Interviewer: An aspartate on a target loop meets framework and CDR residues alike in this complex of a nanobody with a VOC family protein from Cohnella.

The target: MNILETALLANDLEPIKRFYMDTLGLSVATETEERVSFRAGASRLTFERSADVANPYYHFAFNVSTSRMETALEWLEAKGVEVRFVRGSRIVHSESWNSESVYFGDPAGNVVELIARHSLPGGSSEPYHPGSVFGISEIGLPADDVPALSAYLQDVAGVDVYRREDVSFAPLGDEEGLFILSSVGRTWLGSEQPSVVYPLRVALRQEGRDLPRILHYPYSLEFR

The starting binder: QVQLVESGGGLVQPGGSLRLSCAASGSDSDFVMRGWYRQAPGKQRELVAHIINGAFINYADSVKGRFTISRDNAKNTVYLQMNSLKPEDTAVYYCNEIDIDALFRVSASDEGYRSWGQGTQVTVSS

The predicted pose of the binder on its target:
């Protein structure tokens, strides 16, 4: 599954722009007073300014090409980004996903992740740099009925369960891009923040029928 | 066009309670966000609470645990139950309705997707 764009809400774009452009080193694709869009490799991370939704925050991840996640950790800390501890480690190893991750926050309270997926081709032994980001790897979709949303998205988006799911958590798609379904109120890994339903939009690079709404959720899905 | 009418404001003592009501009339859409906002004298309007599609609720940190937003679909009415009121809760309270599909519009000047009530005064004073 190729995530072309994720559009999210933010109350204030100026701290967001400073963080993703100046701190993380992502280039700006487009910018107005009401929105800013960053290049994340082949993907776009877009923030729309909102005064209507209080303190919106999300979970998302970037795919990184480095095989040396410790260099991403060092790079982030050199920029003043606090990399969070998960079960006593700042680098989270997953045997089942064959991956390594680091987690941090942004100024809006988003739970941000860099993930190196070792089963993907094209990994690099070069140290991490912002150009190592090649796409949006994950977008969190909080749900009050994870099994029902999982079944719906598998049907309408043609995605499969990645590895396994349960009643509270379902990764859908593949290593290039995942929907991360999480029960409302479940803590996002790498944070103390519960998952909360906020409006978002996702565009996929694949054929399909656009969904201005995903069931009763304030989520839209476009196919490009 | 949706019309919104707030009621239930008034003068209360600190620690008191009020219940605000926001009745909607006009086009009935199930895909809306309804919210309560407040504006104190000399301050900017701030969000108090919202309910997305009648199901997903969020509160400003300053009111969490004291205020409760709820919806009565049969009456097309949204409520704000305000408990443990403090002097800093003194403001004009506005309700609104927003088309969720319009939250990602390109132009920020498009006011056509927002509907506002005229406001109701809440005063918390000893």
């Amino acid at each position: 599954m190729n995530i072309l764009e994720t559009a999210l809400l933010a109350n204030d774009l100026e701290p967001i722009k400073r963080f993703y452009m100046d701190t993380l080193g992502l280039s700006v694709a487009t910018e107005t007073e009401e929105r800013v869009s960053f290049r994340a490799g082949a993907s776009r991370l877009t923030f729309e300014r909102s005064a209507d939704v209080a303190n919106p925050y999300y979970h998302f991840a970037f795919n990184v090409s480095t095989s040396r996640m410790e260099t991403a950790l060092e790079w982030l800390e050199a920029k003043g980004v606090e990399v969070r501890f998960v079960r006593g480690s700042r680098i989270v190893h997953s045997e089942s996903w064959n991956s390594e991750s680091v987690y941090f926050g942004d100024p809006a309270g988003n739970v941000v992740e860099l993930i190196a997926r070792h089963s993907l081709p094209g990994g690099s032994s070069e140290p991490y740099h912002p150009g190592s980001v090649f796409g949006i790897s994950e977008i969190g979709l909080p749900a009050d009925d994870v099994p029902a949303l999982s079944a719906y998205l598998q049907d309408v988006a043609g995605v499969d369960v990645y590895r396994r799911e349960d009643v509270s958590f379902a990764p859908l798609g593949d290593e290039e891009g995942l929907f991360i379904l999480s029960s409302v109120g479940r803590t996002w890994l790498g944070s103390e923040q519960p998952s909360v339903v906020y409006p978002l939009r996702v565009a996929l690079r694949q054929e399909g029928r656009d969904l201005p709404r995903i069931l009763h959720y304030p989520y839209s899905l476009e196919f490009r | 066009q949706v019309q919104l009418v707030e009621s239930g404001g008034g003068l209360v003592q600190p620690g008191g309670s009020l219940r605000l009501s926001c009745a909607a009339s006009g086009s009935d859409s199930d895909f809306v966000m309804r919210g309560w906002y407040r504006q104190a004298p000399g301050k900017q309007r701030e969000l108090v609470a919202h309910i997305i599609n009648g199901a997903f609720i969020n509160y400003a940190d300053s009111v969490k645990g004291r205020f409760t937003i709820s919806r009565d679909n049969a009456k097309n009415t949204v409520y704000l139950q305000m408990n443990s009121l403090k002097p800093e809760d003194t403001a004009v309270y506005y309700c609104n309705e927003i088309d969720i599909d319009a939250l990602f519009r390109v132009s920020a000047s498009d006011e056509g997707y927002r509907s506002w009530g005229q406001g109701t005064q809440v005063t918390v004073s000893s």

How should we read the results?

Designer: Every structure and binding outcome here is computed, not measured. Numbering is sequential along each chain, not an antibody scheme. Changed residues are the binder's, and the partners they touch are the target's.

Interviewer: In CDR2, F56 rests against D144, V197, H216, Y217 and P218. In CDR3, A108 grazes E34 and R49. Does F56->I + A108->V enhance binding?

Designer: No, predicted binding falls sharply. I56 loses D144 and P218, V108 has no lasting partner, and the binder shifts. Isoleucine may cover too little of this surface.

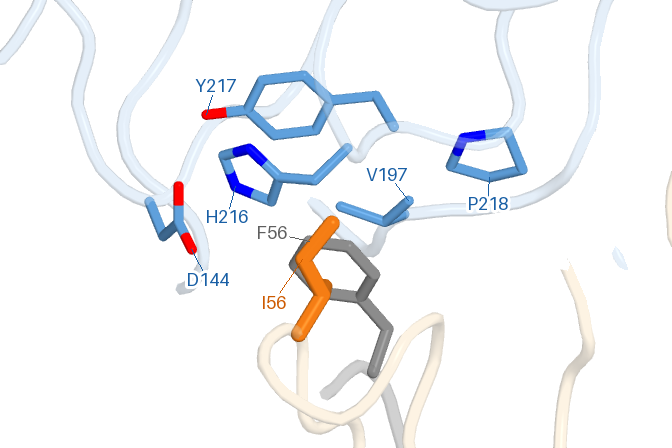
F56->I near D144, V197 and P218, with the old side chain gray, the new orange and target residues blue. In every panel, a dashed line is a polar contact in that particular model; the description keeps to bonds found in a majority of the models.

Interviewer: CDR1's F31 touches R213, Y217 and P218, and CDR2's H50 touches V53. In CDR3, L103 meets P199, while F104 lies across A7, L8, L9, E48, P199, L200 and R201. Up, down or flat for F31->L + H50->D + L103->E + F104->L?

Designer: Far down, in the prediction, with no reliable placement. Putting charges against nonpolar V53 and P199 may contribute.

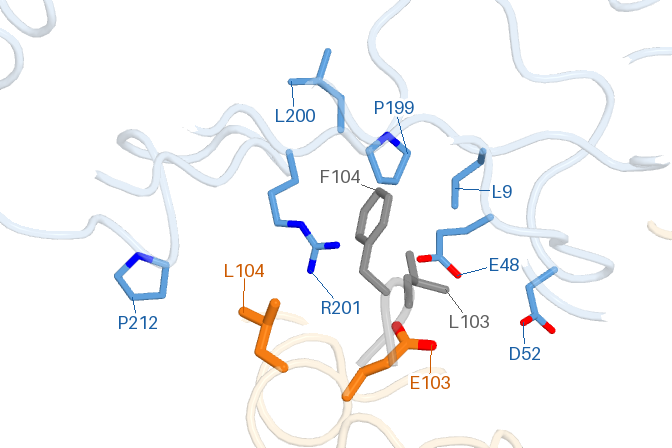
F104->L and L103->E laid onto the earlier pose, near target L9, P199 and R201.

Interviewer: At positions we have already met, does F31->S + F56->V + F104->M + A108->P cost us anything?

Designer: Yes, much of the predicted binding. The pose is uncertain, but losing three aromatic rings plausibly strips away packing.

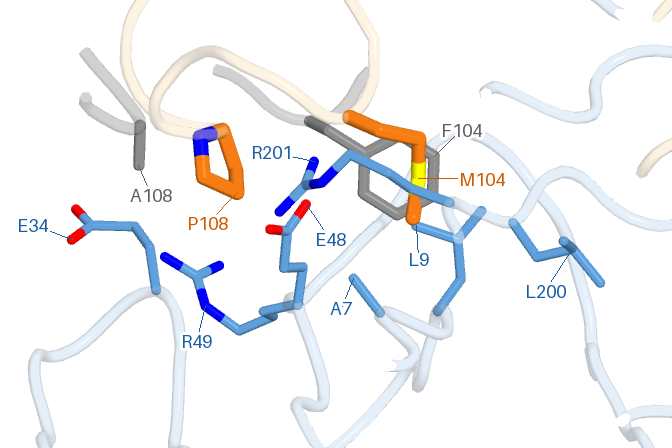
F104->M and A108->P near target L9, E34 and R201.

Interviewer: In CDR2, N53 hydrogen-bonds to the H216 backbone and N58 leans on Y198. CDR3's Y113 has no regular partner. How does N53->F + N58->D + F104->I + Y113->P compare with the working design?

Designer: Its predicted affinity falls far short. Without a dependable pose, contacts cannot say why.

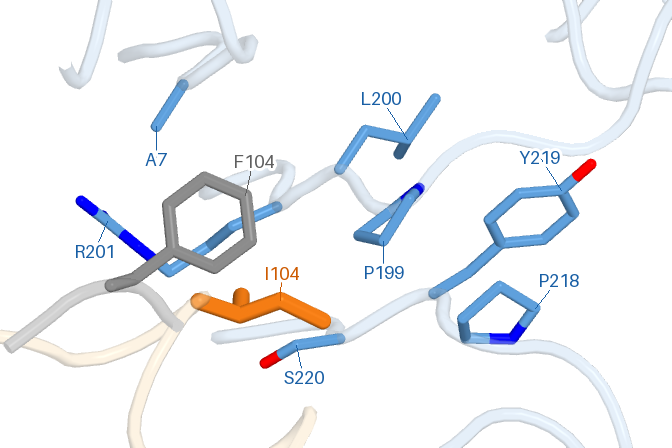
F104->I near target A7, P199 and R201.

Interviewer: CDR2's I52 sits against P199 and P218. True or false: F31->Q + H50->K + I52->W + F104->N weakens binding.

Designer: True, it is predicted to be far weaker, with no trustworthy pose. Tryptophan might crowd those prolines, and amides may replace the rings poorly.

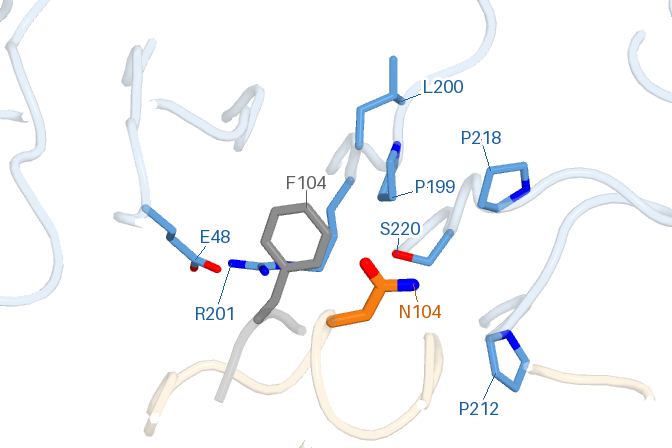
F104->N near target E48, P199 and R201.

Interviewer: Is F31->L + F56->Y + N58->M + F104->D expected to enhance or reduce affinity?

Designer: Expected to reduce it greatly, leaving the placement unresolved. Aspartate probably suits the largely nonpolar patch under binder position 104 badly, though no change is isolated.

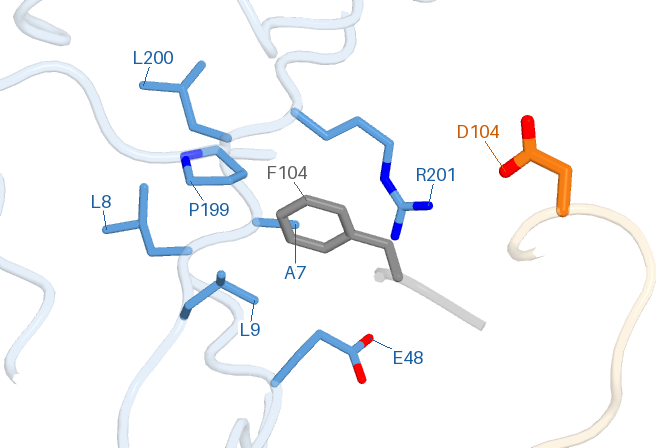
F104->D laid onto the earlier pose, near target A7, L9 and L200.

Interviewer: CDR3's V106 makes no consistent contact. Does V106->G enhance binding?

Designer: No, predicted binding is about the same. The G106 backbone hydrogen-bonds to E48, but binder F31 loses Y217, perhaps an even trade. The start remains the working design.

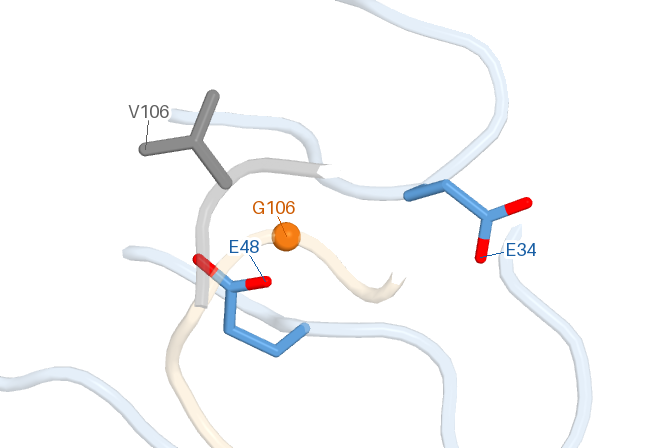
V106->G near target E34 and E48.

Interviewer: A108 only brushes the target, and Y113 has no steady hold. Up, down or flat for A108->R + Y113->G?

Designer: Up, in the prediction, and both enter the working design. Neither new residue holds the target, but binder H50 and N53 gain hydrogen bonds to the A54 and Y217 backbones, and L103 reaches L9. The benefit seems indirect, perhaps through how CDR3 settles.

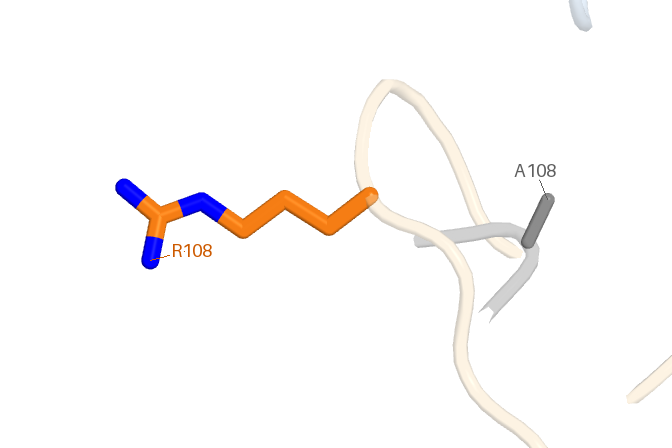
A108->R, with the old binder laid onto the new pose and no target residue close enough to draw.

Interviewer: CDR1's D30 forms a salt bridge with R213, and F104 now covers A7, L9, P199, L200 and R201. Does D30->P + F104->I cost anything?

Designer: Yes, predicted binding drops. P30 loses the bridge. I104 stays on the patch and bonds to R201 through its backbone, but leaves A7. Either change could be responsible.

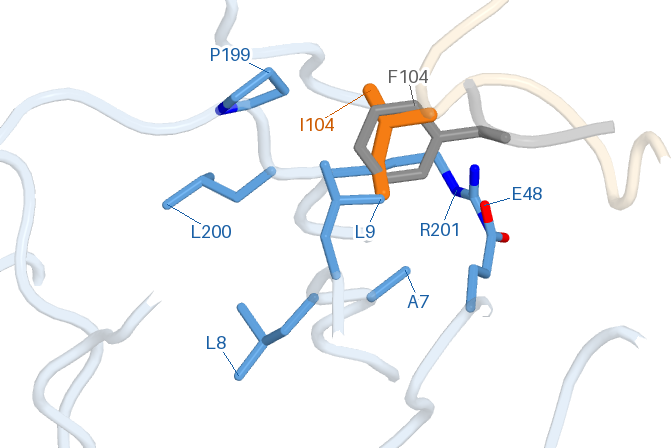
F104->I near target A7, L9 and R201.

Interviewer: CDR3's R105 just skims E48. How does R105->H compare with the working design?

Designer: It outperforms it in predicted affinity and is kept. H105 hydrogen-bonds to E34 and E48, while binder I100 gains P199 and F104 regains L8. The shorter side chain apparently fits beside these glutamates better.

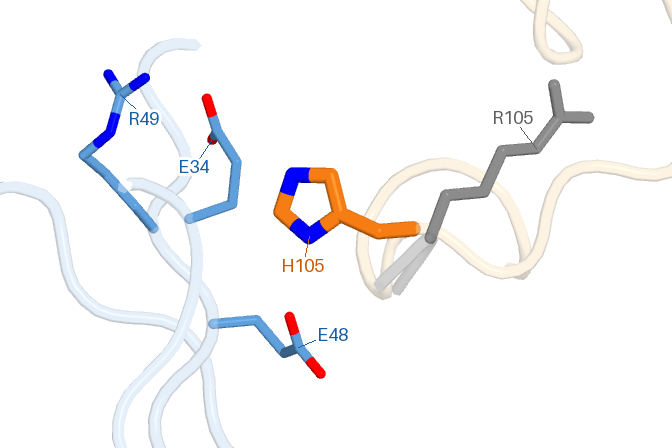
R105->H near target E34, E48 and R49.

Interviewer: CDR3's I98 rests on D52, that loop aspartate. True or false: I98->R weakens binding.

Designer: True, as modelled. R98 forms a salt bridge with D52, but binder D101 loses its bridge to R201, and L103 loses V53. The new pair may come at the expense of CDR3's wider fit.

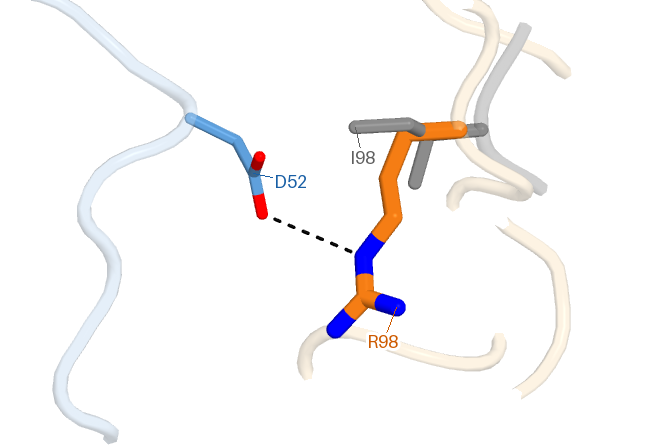
I98->R beside target D52.

Interviewer: D30 pairs with R213 and D101 with R201. I100 touches P199 and P218, and L103 touches L9, D52, V53 and P199. Should D30->Q + I100->T + D101->Y + L103->Y enhance or reduce affinity?

Designer: It is expected to reduce it greatly. Both salt bridges vanish, T100 leaves P199, Y103 leaves D52 and V53, and the binder moves. Lost charge pairing and packing probably both matter.

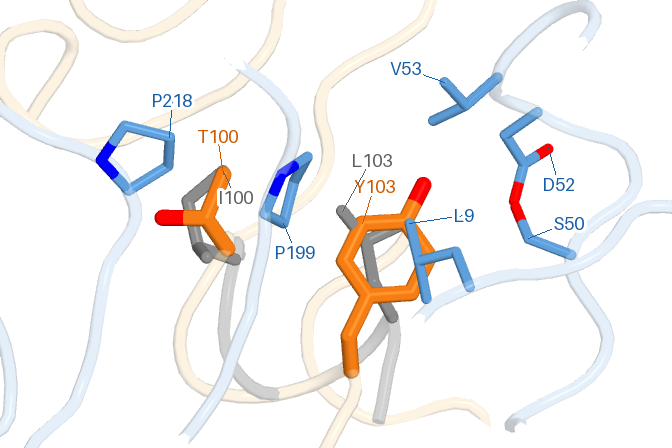
L103->Y and I100->T near target L9, P199 and P218.

Interviewer: F56 now lies against V197, H216, Y217 and P218, and F104 covers its original patch. Does F56->I + F104->Y enhance binding?

Designer: No, predicted binding is much lower. The pose shifts, I56 loses P218, and Y104 bonds to the L200 backbone but abandons A7, L8 and L9. Its hydroxyl may be unwelcome, although I56 also accompanies a shifted pose without it.

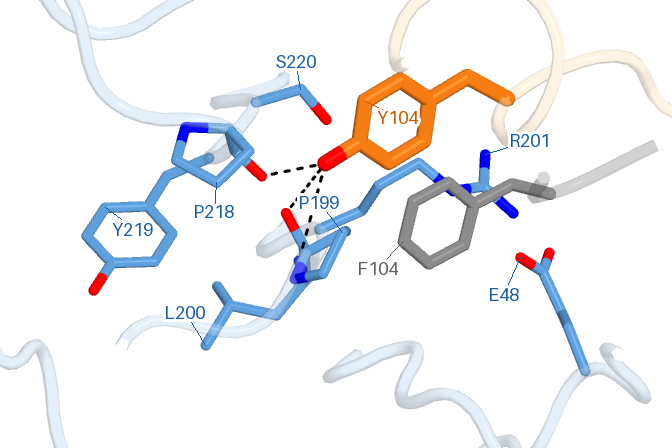
F104->Y near target P199, L200 and R201.

Interviewer: N53 bonds to the H216 and Y217 backbones and touches P218. N58 now only grazes V196, V197 and Y198, and L103 keeps its contacts. Up, down or flat for N53->W + F56->H + N58->S + L103->W?

Designer: Far down, as computed, with no convincing pose. The tryptophans may be too bulky.

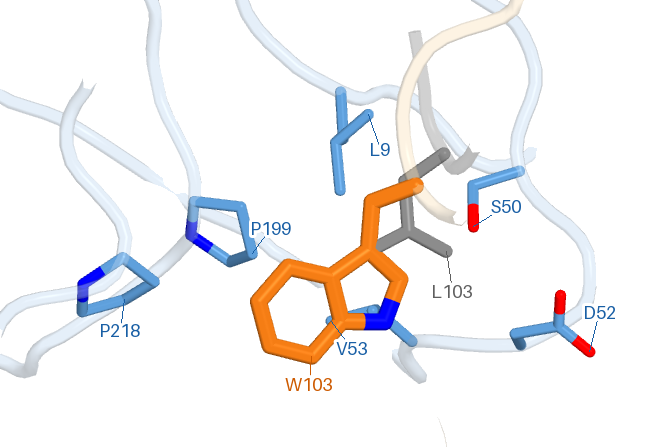
L103->W near target L9, V53 and P199.

Interviewer: At those same asparagines, does N53->Y + N58->Y cost anything?

Designer: Yes, the predicted loss is large. Y53 trades the backbone bonds for one to R213, and Y58 scarcely reaches A54. Binder L47, H50 and I100 lose packing, suggesting that the rings disturb the fit.

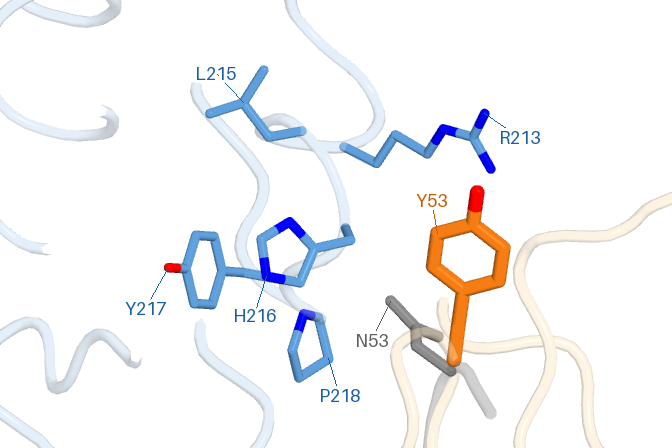
N53->Y near target R213, H216 and Y217.

Interviewer: In CDR1, F31 touches R213 and P218, and M33 touches D52 and V53. F56 still lies by H216, and H105 bonds to E34 and E48. How does F31->N + M33->L + F56->Y + H105->S compare with the working design?

Designer: It is predicted to bind better, and all four are kept. Y56 retains the ring's packing and hydrogen-bonds to D144 and H216, while N31, L33 and S105 touch less than their predecessors. Tyrosine is a plausible but unisolated cause, and its earlier poor showing may reflect companions such as F104->D.

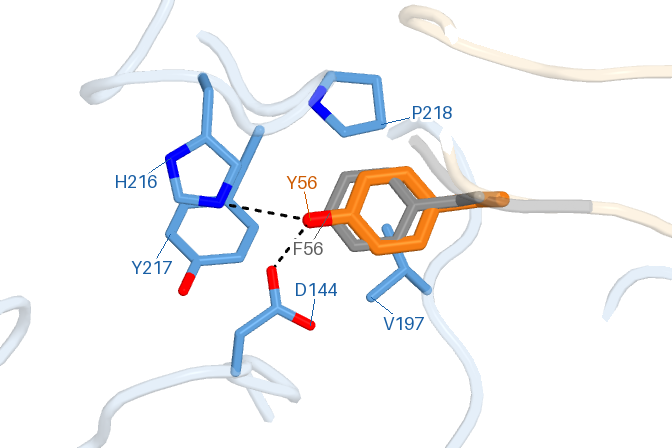
F56->Y near target D144, V197 and H216.

Interviewer: Which design is best overall?

Designer: That one, predicted to bind far better than the start. It carries F31->N + M33->L + F56->Y + R105->S + A108->R + Y113->G.

Its sequence: QVQLVESGGGLVQPGGSLRLSCAASGSDSDNVLRGWYRQAPGKQRELVAHIINGAYINYADSVKGRFTISRDNAKNTVYLQMNSLKPEDTAVYYCNEIDIDALFSVSRSDEGGRSWGQGTQVTVSS

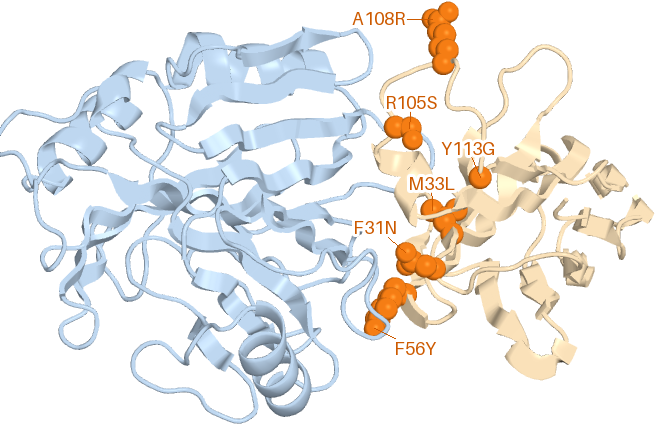
The final complex, target pale blue and binder pale orange, with side chains that differ from the start as orange spheres.

Interviewer: What does this target want from a binder?

Designer: The predictions favor phenylalanine at binder position 104, over the strands bearing target L9 and L200, and an aromatic at 56, where tyrosine can also bond to target D144 and H216. Every design replacing F104 fares worse, though always alongside other changes.

Around those rings, they favor aliphatic binder residues I52, I100 and L103 against the target's prolines, and compact polar N53 and N58. Binder D30, D101 and R114 supply salt bridges to target R213, R201 and D52, while binder Y37, L47 and H50 hold the target loop from D52 to A54.

They disfavor arginine at 98 and designs with bulky rings at 53, 58 or 103. A new hydrogen bond or salt bridge seems to help only when the surrounding fit survives.